A glutamate on a helix of peroxiredoxin-6 offers a negative charge at this site, next to loops that present proline, valine and leucine side chains and exposed backbone. The binder is a nanobody (VHH).

Target sequence: MPGGLLLGDEAPNFEANTTIGRIRFHDFLGDSWGILFSHPRDFTPVCTTELGRAAKLAPEFAKRNVKLIALSIDSVEDHLAWSKDINAYNGETPTEKLPFPIIDDKGRDLAILLGMLDPVEKDDNNMPVTARVVFIFGPDKKLKLSILYPATTGRNFDEILRVVDSLQLTGTKPVATPVDWKKGESVMVVPTLSEEEAKQCFPKGVFTKELPSGKKYLRYTPQP

Starting nanobody: QVQLQESGGGLVQAGGSLRLSCAASAALSELYKVGWYRQAPGKERAAAAAAFIPLFIFAADSVKGRFTISRDNAKNTVYLQMNSLKPEDTAVYYCAASRGRLGPLDYWGQGTQVTVSS

The two are predicted to dock like this:
Amino acid sequence: MPGGLLLGDEAPNFEANTTIGRIRFHDFLGDSWGILFSHPRDFTPVCTTELGRAAKLAPEFAKRNVKLIALSIDSVEDHLAWSKDINAYNGETPTEKLPFPIIDDKGRDLAILLGMLDPVEKDDNNMPVTARVVFIFGPDKKLKLSILYPATTGRNFDEILRVVDSLQLTGTKPVATPVDWKKGESVMVVPTLSEEEAKQCFPKGVFTKELPSGKKYLRYTPQP
Amino acid sequence: QVQLQESGGGLVQAGGSLRLSCAASAALSELYKVGWYRQAPGKERAAAAAAFIPLFIFAADSVKGRFTISRDNAKNTVYLQMNSLKPEDTAVYYCAASRGRLGPLDYWGQGTQVTVSS
């Protein structure tokens, strides 16, 4: 398979060594949503702040039935030791315990399979390390969204929560979230619904914005 | 590509019943929307009669209480049970579907004629 995942691809059911022992990915996910997110290297500043924020937000992900799992090319031993720094950064007791496991992908087999390598960032052996990737999988094990950031751009985990809310809403209802949408705000009626279909589907009302074209495709409804 | 094949049309007296079937070449779970659309004689466009939409089963006001849409996921088949038929129900009935939520109905069957005599 060429490297990387496309929207709608089924997540590979790989086995991996992690900070909670060896796992099989689909068994780890169970019936939940899953977020697999990579970082370049343990014991580095951006990565520490990112996994710290992920740990702080773990209850919010749990409320949404989302399991978190991280990945880098570092060892399980490094992950456990590094978790002390992550917890200290959060103002917590510096234990080796985080609310999510971290995968040891030292051999880069998973990073290659999933298309997570950063070609410009290298380790001491001049081998690529992982980029800042986020994969969001649904309960059907299919890729719903991916984010790819370079090493110098820390990820916004509030944004990751926001897109989970959008995916869960739009996956079950015939709506789309507009630009800069926040949970609770009005949503857009998908173009595949006729006026009659939309009227029945959205009893709170459908509000059509007048446009110079005279076309009536810009339709809003209160969040269902 | 998804192929849709309708069957079950025909001539029926007013007050009668027909059941239309639509066999899909793909699992129904791969479709975002699937339903029955009808084009009455002399009309330019087909209009929705009944459809499966995420979290919603649509039926046009003109057919509510008379038409029932159902499906058999194991057979990849969608059904339209039409009861208490009226002459105004005379139309070509199309099975149509989309995979995506933002585009038009991408897949259409060839249609099946339903004629309701008075």

All structures and binding effects here come from computer modelling, and none is measured. Numbering is sequential along each chain rather than by an antibody scheme.

The glutamate, target E197, begins in a salt bridge with binder K33. Mutations are always in the binder, and each variant is compared with its parent, the best design so far.

## F58Y/L102T

F58 in CDR2 rests against target E196, E197 and Q200, while L102 in CDR3 grazes target P191 and T192. On this prediction, F58Y/L102T would make binding weaker. The variant has no reliable docked position, so contacts cannot show whether the added hydroxyl or the smaller, polar threonine is responsible.

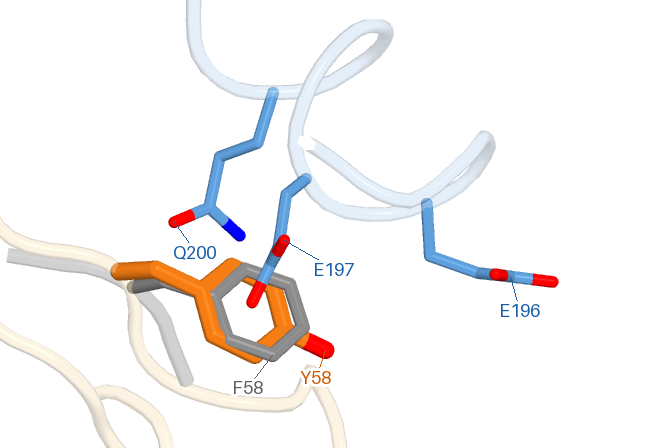
F58Y beside target E196, E197 and Q200, with the old side chain gray, the new one orange and target residues blue. Throughout, dashed lines are the polar contacts of just the one model drawn; only those that persist from model to model count as bonds in the text.

## A51L/R101S/L102P

A51 in CDR2 brushes target E197, and L102 brushes target P191 and T192. R101 in CDR3 hydrogen-bonds to the backbone of target T170 and leans on target V190. As far as predicted binding goes, this set is severely detrimental. No dependable complex emerges. Added bulk, a lost arginine or a proline-constrained loop could each contribute.

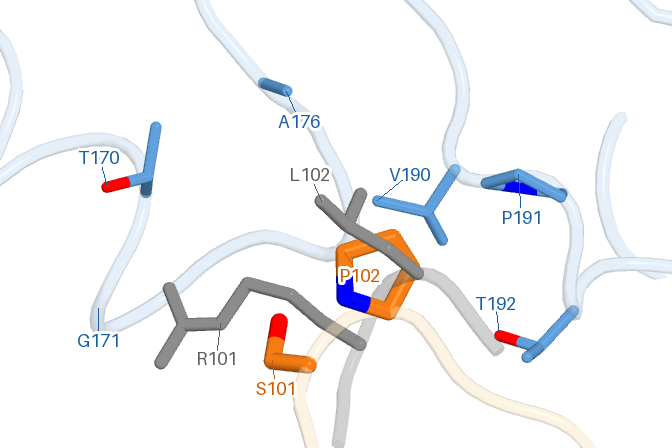
R101S and L102P near target T170, V190, P191 and T192.

## L55D/P104E

L55 in CDR2 lies against target T172, while P104 in CDR3 has no lasting contact. Honestly, the mutant looks like an improvement in the model, and it becomes the parent.

D55 only skims target T172, and E104 finds no steady partner. Nearby, binder F52 gains contact with target L193 and binder P54 with target T172, while binder I53 loses its packing against target P174, L193 and E197. The benefit may come from CDR2 resettling, though neither mutation can be credited alone.

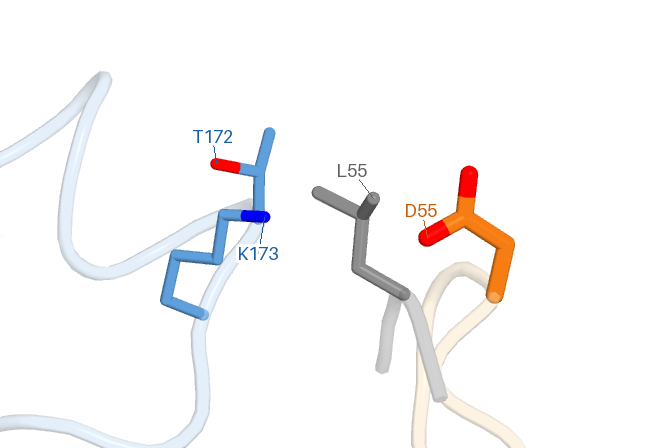
L55D beside target T172 and K173.

## Y32R/D55Q/F58L

Y32 in CDR1 lightly touches target K173, P174, V190 and T192. D55 skims target T172, and F58 covers target E196, E197 and Q200. On this prediction, the combination would make binding much weaker. The nanobody cannot be placed with confidence. Removing two aromatic rings and putting a charge beside a largely nonpolar patch are plausible causes.

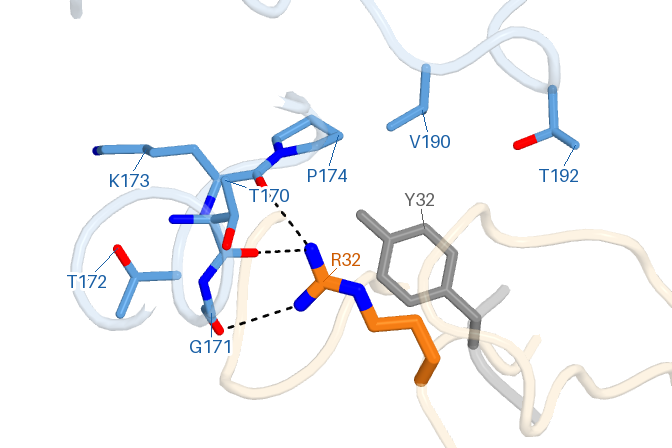
Y32R among target K173, P174, V190 and T192.

## K33I

K33 in CDR1 pairs with target E197 and hydrogen-bonds to the backbone of target T192. For modelled binding, K33I is strongly detrimental, leaving no trustworthy pose. Isoleucine's side chain can make neither interaction, which suggests that the lysine's charged tip anchors the interface.

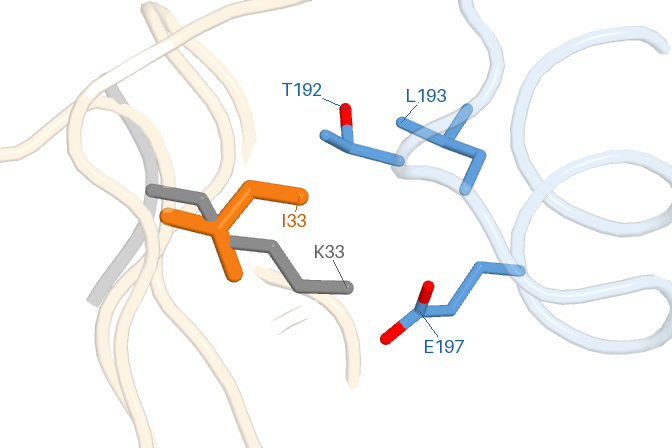
K33I beside target T192, L193 and E197.

## Y32F/G100N/R101I

Y32 grazes the patch around target P174, and G100 in CDR3 grazes target T192. R101 bonds to the backbone of target T170, contacts target V190 and holds target T192 through its own backbone. In the model, this mutant looks like a step backward.

F32 sits more firmly on target P174, V190 and T192, and N100 adds a backbone hydrogen bond to target T192. I101 keeps the arginine's contacts except the bond to target T170. The CDR3 changes may cost more than the new packing returns, but their effects are not separated.

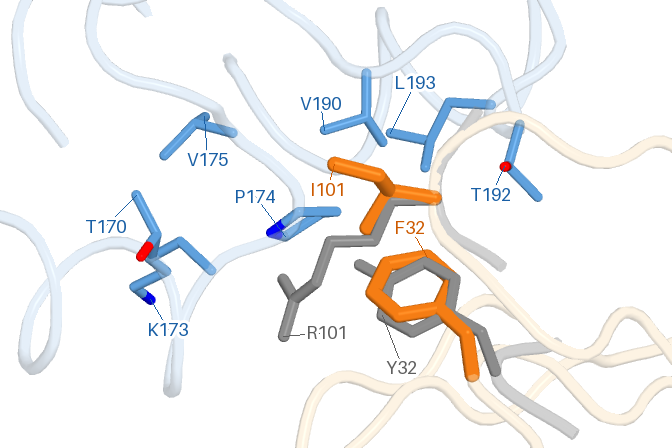
R101I and Y32F with target T170, P174, V190 and T192.

## Y32H/F58N

Y32 sits loosely by target P174 and V190, and F58 lies along target E196, E197 and Q200. The prediction is that Y32H/F58N would make binding far weaker. No credible pose results, possibly because the smaller, more polar side chains cannot cover these surfaces.

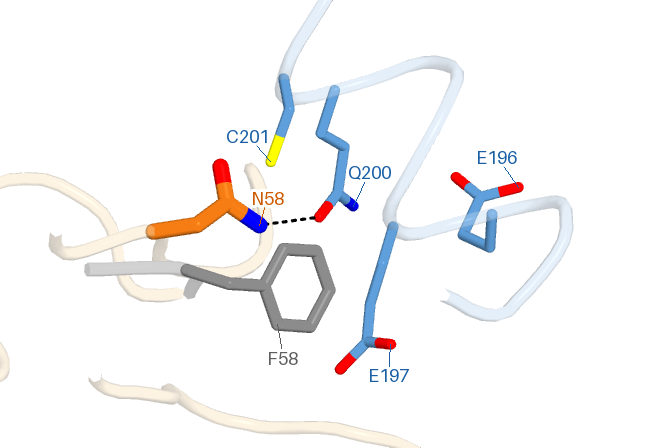
F58N beside target E196, E197, Q200 and C201.

## F56I/G100Y

F56 in CDR2 presses on target P174 and C201, while G100 just reaches target T192. As far as computed binding goes, the pair is highly detrimental. The binding geometry becomes uncertain. Branched isoleucine may replace a flat ring poorly, or tyrosine may not fit where glycine does.

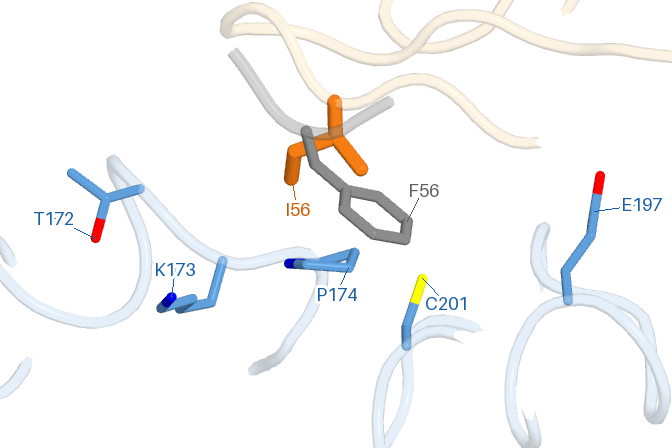
F56I near target K173, P174, E197 and C201.

## F56L/I57Y/R101G

F56 spans target P174 and C201, its neighbor I57 brushes target Q200, and R101 engages target T170, V190 and T192. Honestly, the modelled mutant looks like a step backward.

L56 keeps target P174 but loses C201, and Y57 has no steady contact. G101 retains only the backbone bonds to target T192. Binder Y32 gains packing against target V190, which probably fails to offset the lost side-chain contacts.

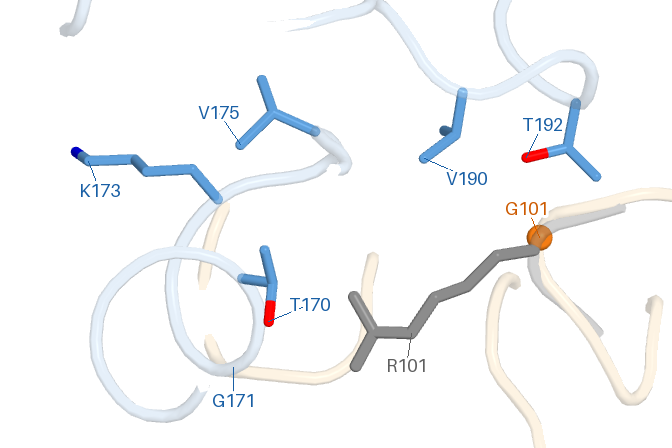
R101G with target T170, V190 and T192.

## K33R

K33 links target E197 and the backbone of target T192, and arginine preserves its charge. On this prediction, K33R would make binding weaker.

R33 keeps both interactions and makes further contact with target T192, to which binder S98 and G103 also gain hydrogen bonds. Binder P54 loses its packing against target T172. These contacts do not readily explain the result, though the larger side chain may shift the fit.

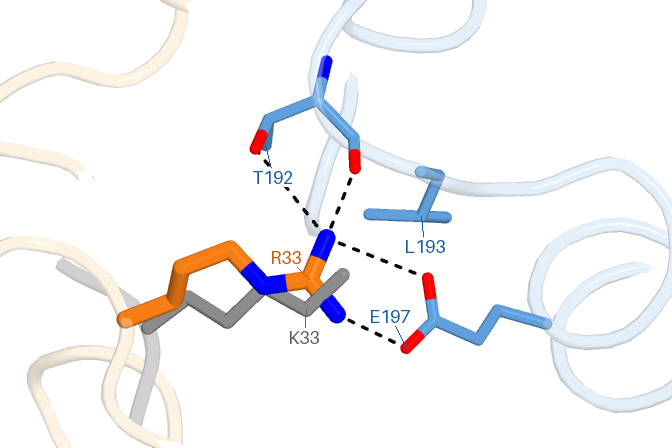
K33R beside target T192, L193 and E197.

## Y32M

Y32 makes only glancing contact with target K173, P174, V190 and T192. For predicted binding, Y32M is strongly detrimental. M32 holds no steady contact, and binder R101 comes away from target V190. The ring likely fills space and supports CDR3 in a way that flexible methionine cannot.

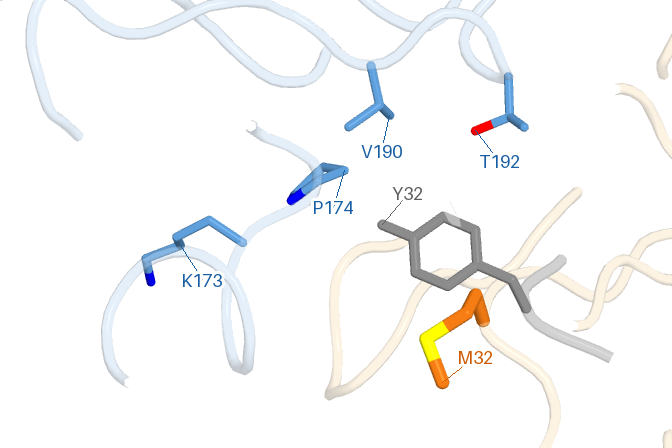
Y32M among target K173, P174, V190 and T192.

## F58N/G100Y/L102Y

F58 covers target E196, E197 and Q200, G100 skims target T192, and L102 rests on target P191. This mutant looks like a large step backward in the model, with no reliable placement on the target. Losing the CDR2 ring, crowding CDR3 with tyrosines, or both could be responsible.

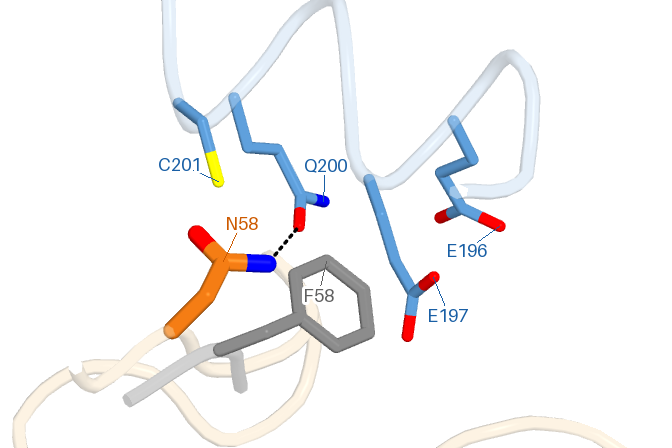
F58N with target E196, E197, Q200 and C201.

## Y32F/P54G

Y32 lightly meets target K173, P174, V190 and T192, while P54 in CDR2 sits against target G171 and T172. On this prediction, Y32F/P54G would make binding stronger, and both mutations carry forward.

F32 settles against target P174, V190, T192 and L193. G54 only grazes target T172, but binder I53 gains target T172 and K173, and binder F52 gains target C201. A ring without a hydroxyl probably suits the nonpolar patch, and glycine may let CDR2 adjust. Since Y32F also appears in an earlier losing variant, the accompanying mutations matter.

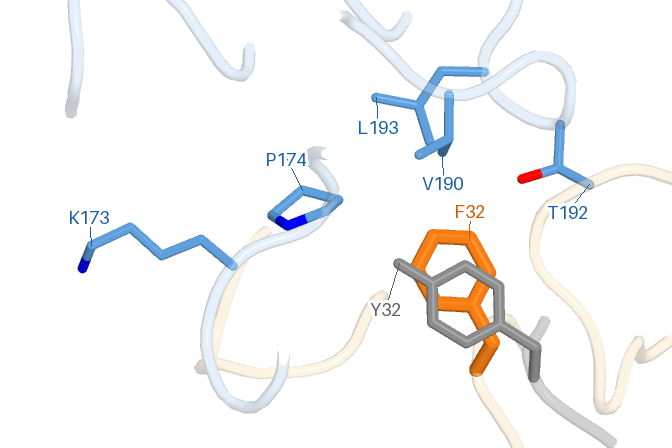
Y32F among target P174, V190, T192 and L193.

## I57V/G100D

I57 is in faint contact with target Q200 and C201, as is G100 with target T192. As far as modelled binding goes, the pair is detrimental. V57 keeps the same light contacts and D100 gains a backbone hydrogen bond to target T192, but binder R101 loses a bond to the backbone of target V175. Replacing glycine may distort CDR3.

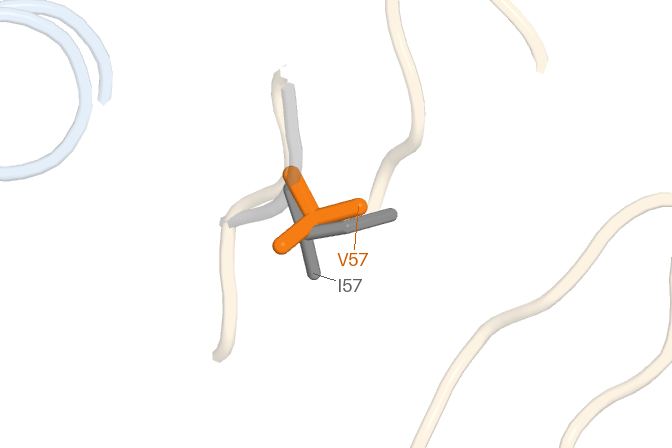
I57V, with no target residue close enough to draw.

## K33E/F52P

K33 bonds to target E197 and T192, while F52 in CDR2 nestles against target L193, E197 and C201. Honestly, the mutant looks like a major predicted setback, and no convincing complex forms. Glutamate would be expected to repel target E197, while proline removes an aromatic surface and restricts the backbone. Either could be enough.

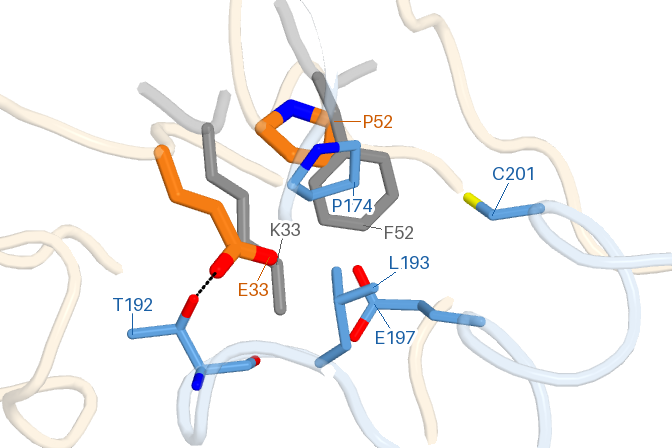
F52P and K33E near target T192, L193, E197 and C201.

## L105A

L105 in CDR3 has no persistent contact with the target. On this prediction, L105A would make binding stronger, so the variant becomes the parent.

A105 makes no steady contact either. Binder I53 gains target P174, and binder G100 gains a backbone hydrogen bond to target T192. Meanwhile binder K33 loses its bond to the target T192 backbone, and binder L102 loses its packing against target P191. The effect seems indirect, perhaps through the way CDR3 sits.

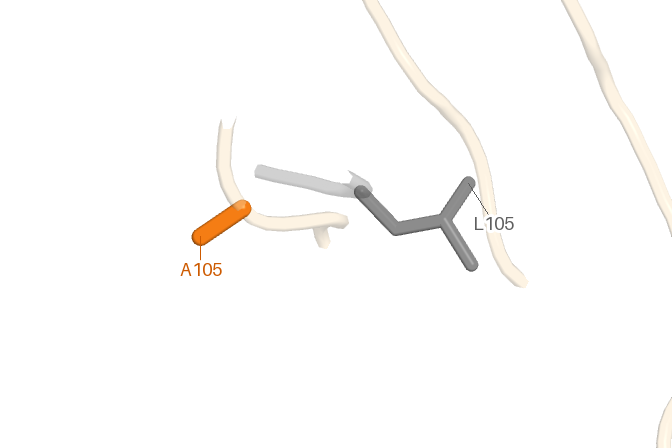
L105A, with no target residue near enough to show.

## E30D/F56Y/R101T

E30 in CDR1 just reaches target K142, and F56 lies against target K173, P174 and C201. R101 bonds to the target backbone at T170, K173 and V175, besides contacting target V190 and T192. For predicted binding, this set is beneficial, and it is kept.

D30 forms a salt bridge with target K142, and Y56 preserves the ring's contacts. T101 keeps the packing against target V190 and the backbone bonds to target T192, giving up the arginine's other bonds. The shorter acid may align better with the lysine, though no mutation is isolated. Arginine at 101 appears dispensable in this setting.

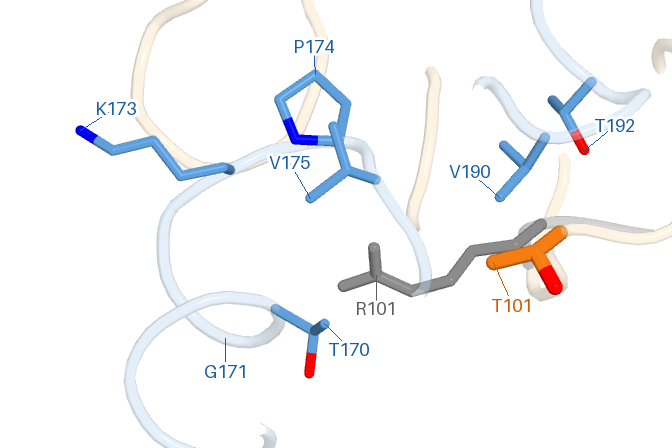
R101T with target T170, K173, V175, V190 and T192.

## What the predictions favor

The best design carries E30D/Y32F/P54G/L55D/F56Y/R101T/P104E/L105A. Its interface is confidently modelled, and it is predicted to bind far better than the start.

Final sequence: QVQLQESGGGLVQAGGSLRLSCAASAALSDLFKVGWYRQAPGKERAAAAAAFIGDYIFAADSVKGRFTISRDNAKNTVYLQMNSLKPEDTAVYYCAASRGTLGEADYWGQGTQVTVSS

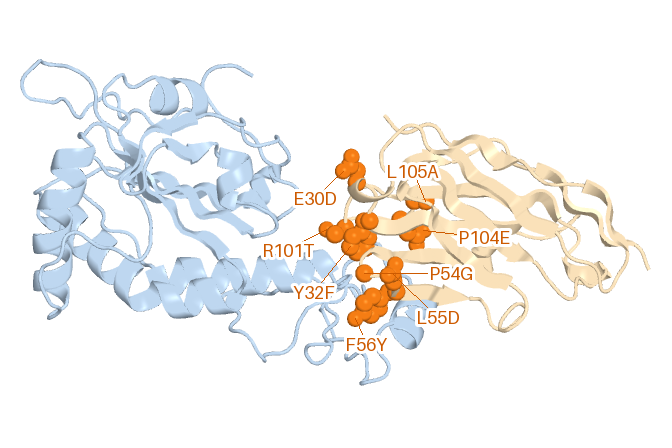
The whole final complex, with the target pale blue, the binder pale orange and side chains that differ from the start as orange spheres.

The predictions favor lysine at binder position 33, facing target E197, and an aromatic ring at 32, phenylalanine in the best design, over target P174, V190 and L193. Single mutations support both: isoleucine and even arginine do worse at 33, as does methionine at 32.

Evidence from combined mutations is less direct. It favors aromatic rings at binder 52 and 56 around target P174 and C201, phenylalanine at 58 along the target E197 helix, and aspartate at 30 opposite target K142. Binder residues 100 to 103 hold target T192 through their backbone, with glycine preferred at 100, threonine sufficient at 101 and leucine retained at 102. Away from the contact surface, alanine beats leucine at 105.

The changes to avoid are removing or reversing the charge at 33, stripping the interface of its aromatic rings, and crowding position 100 with a side chain.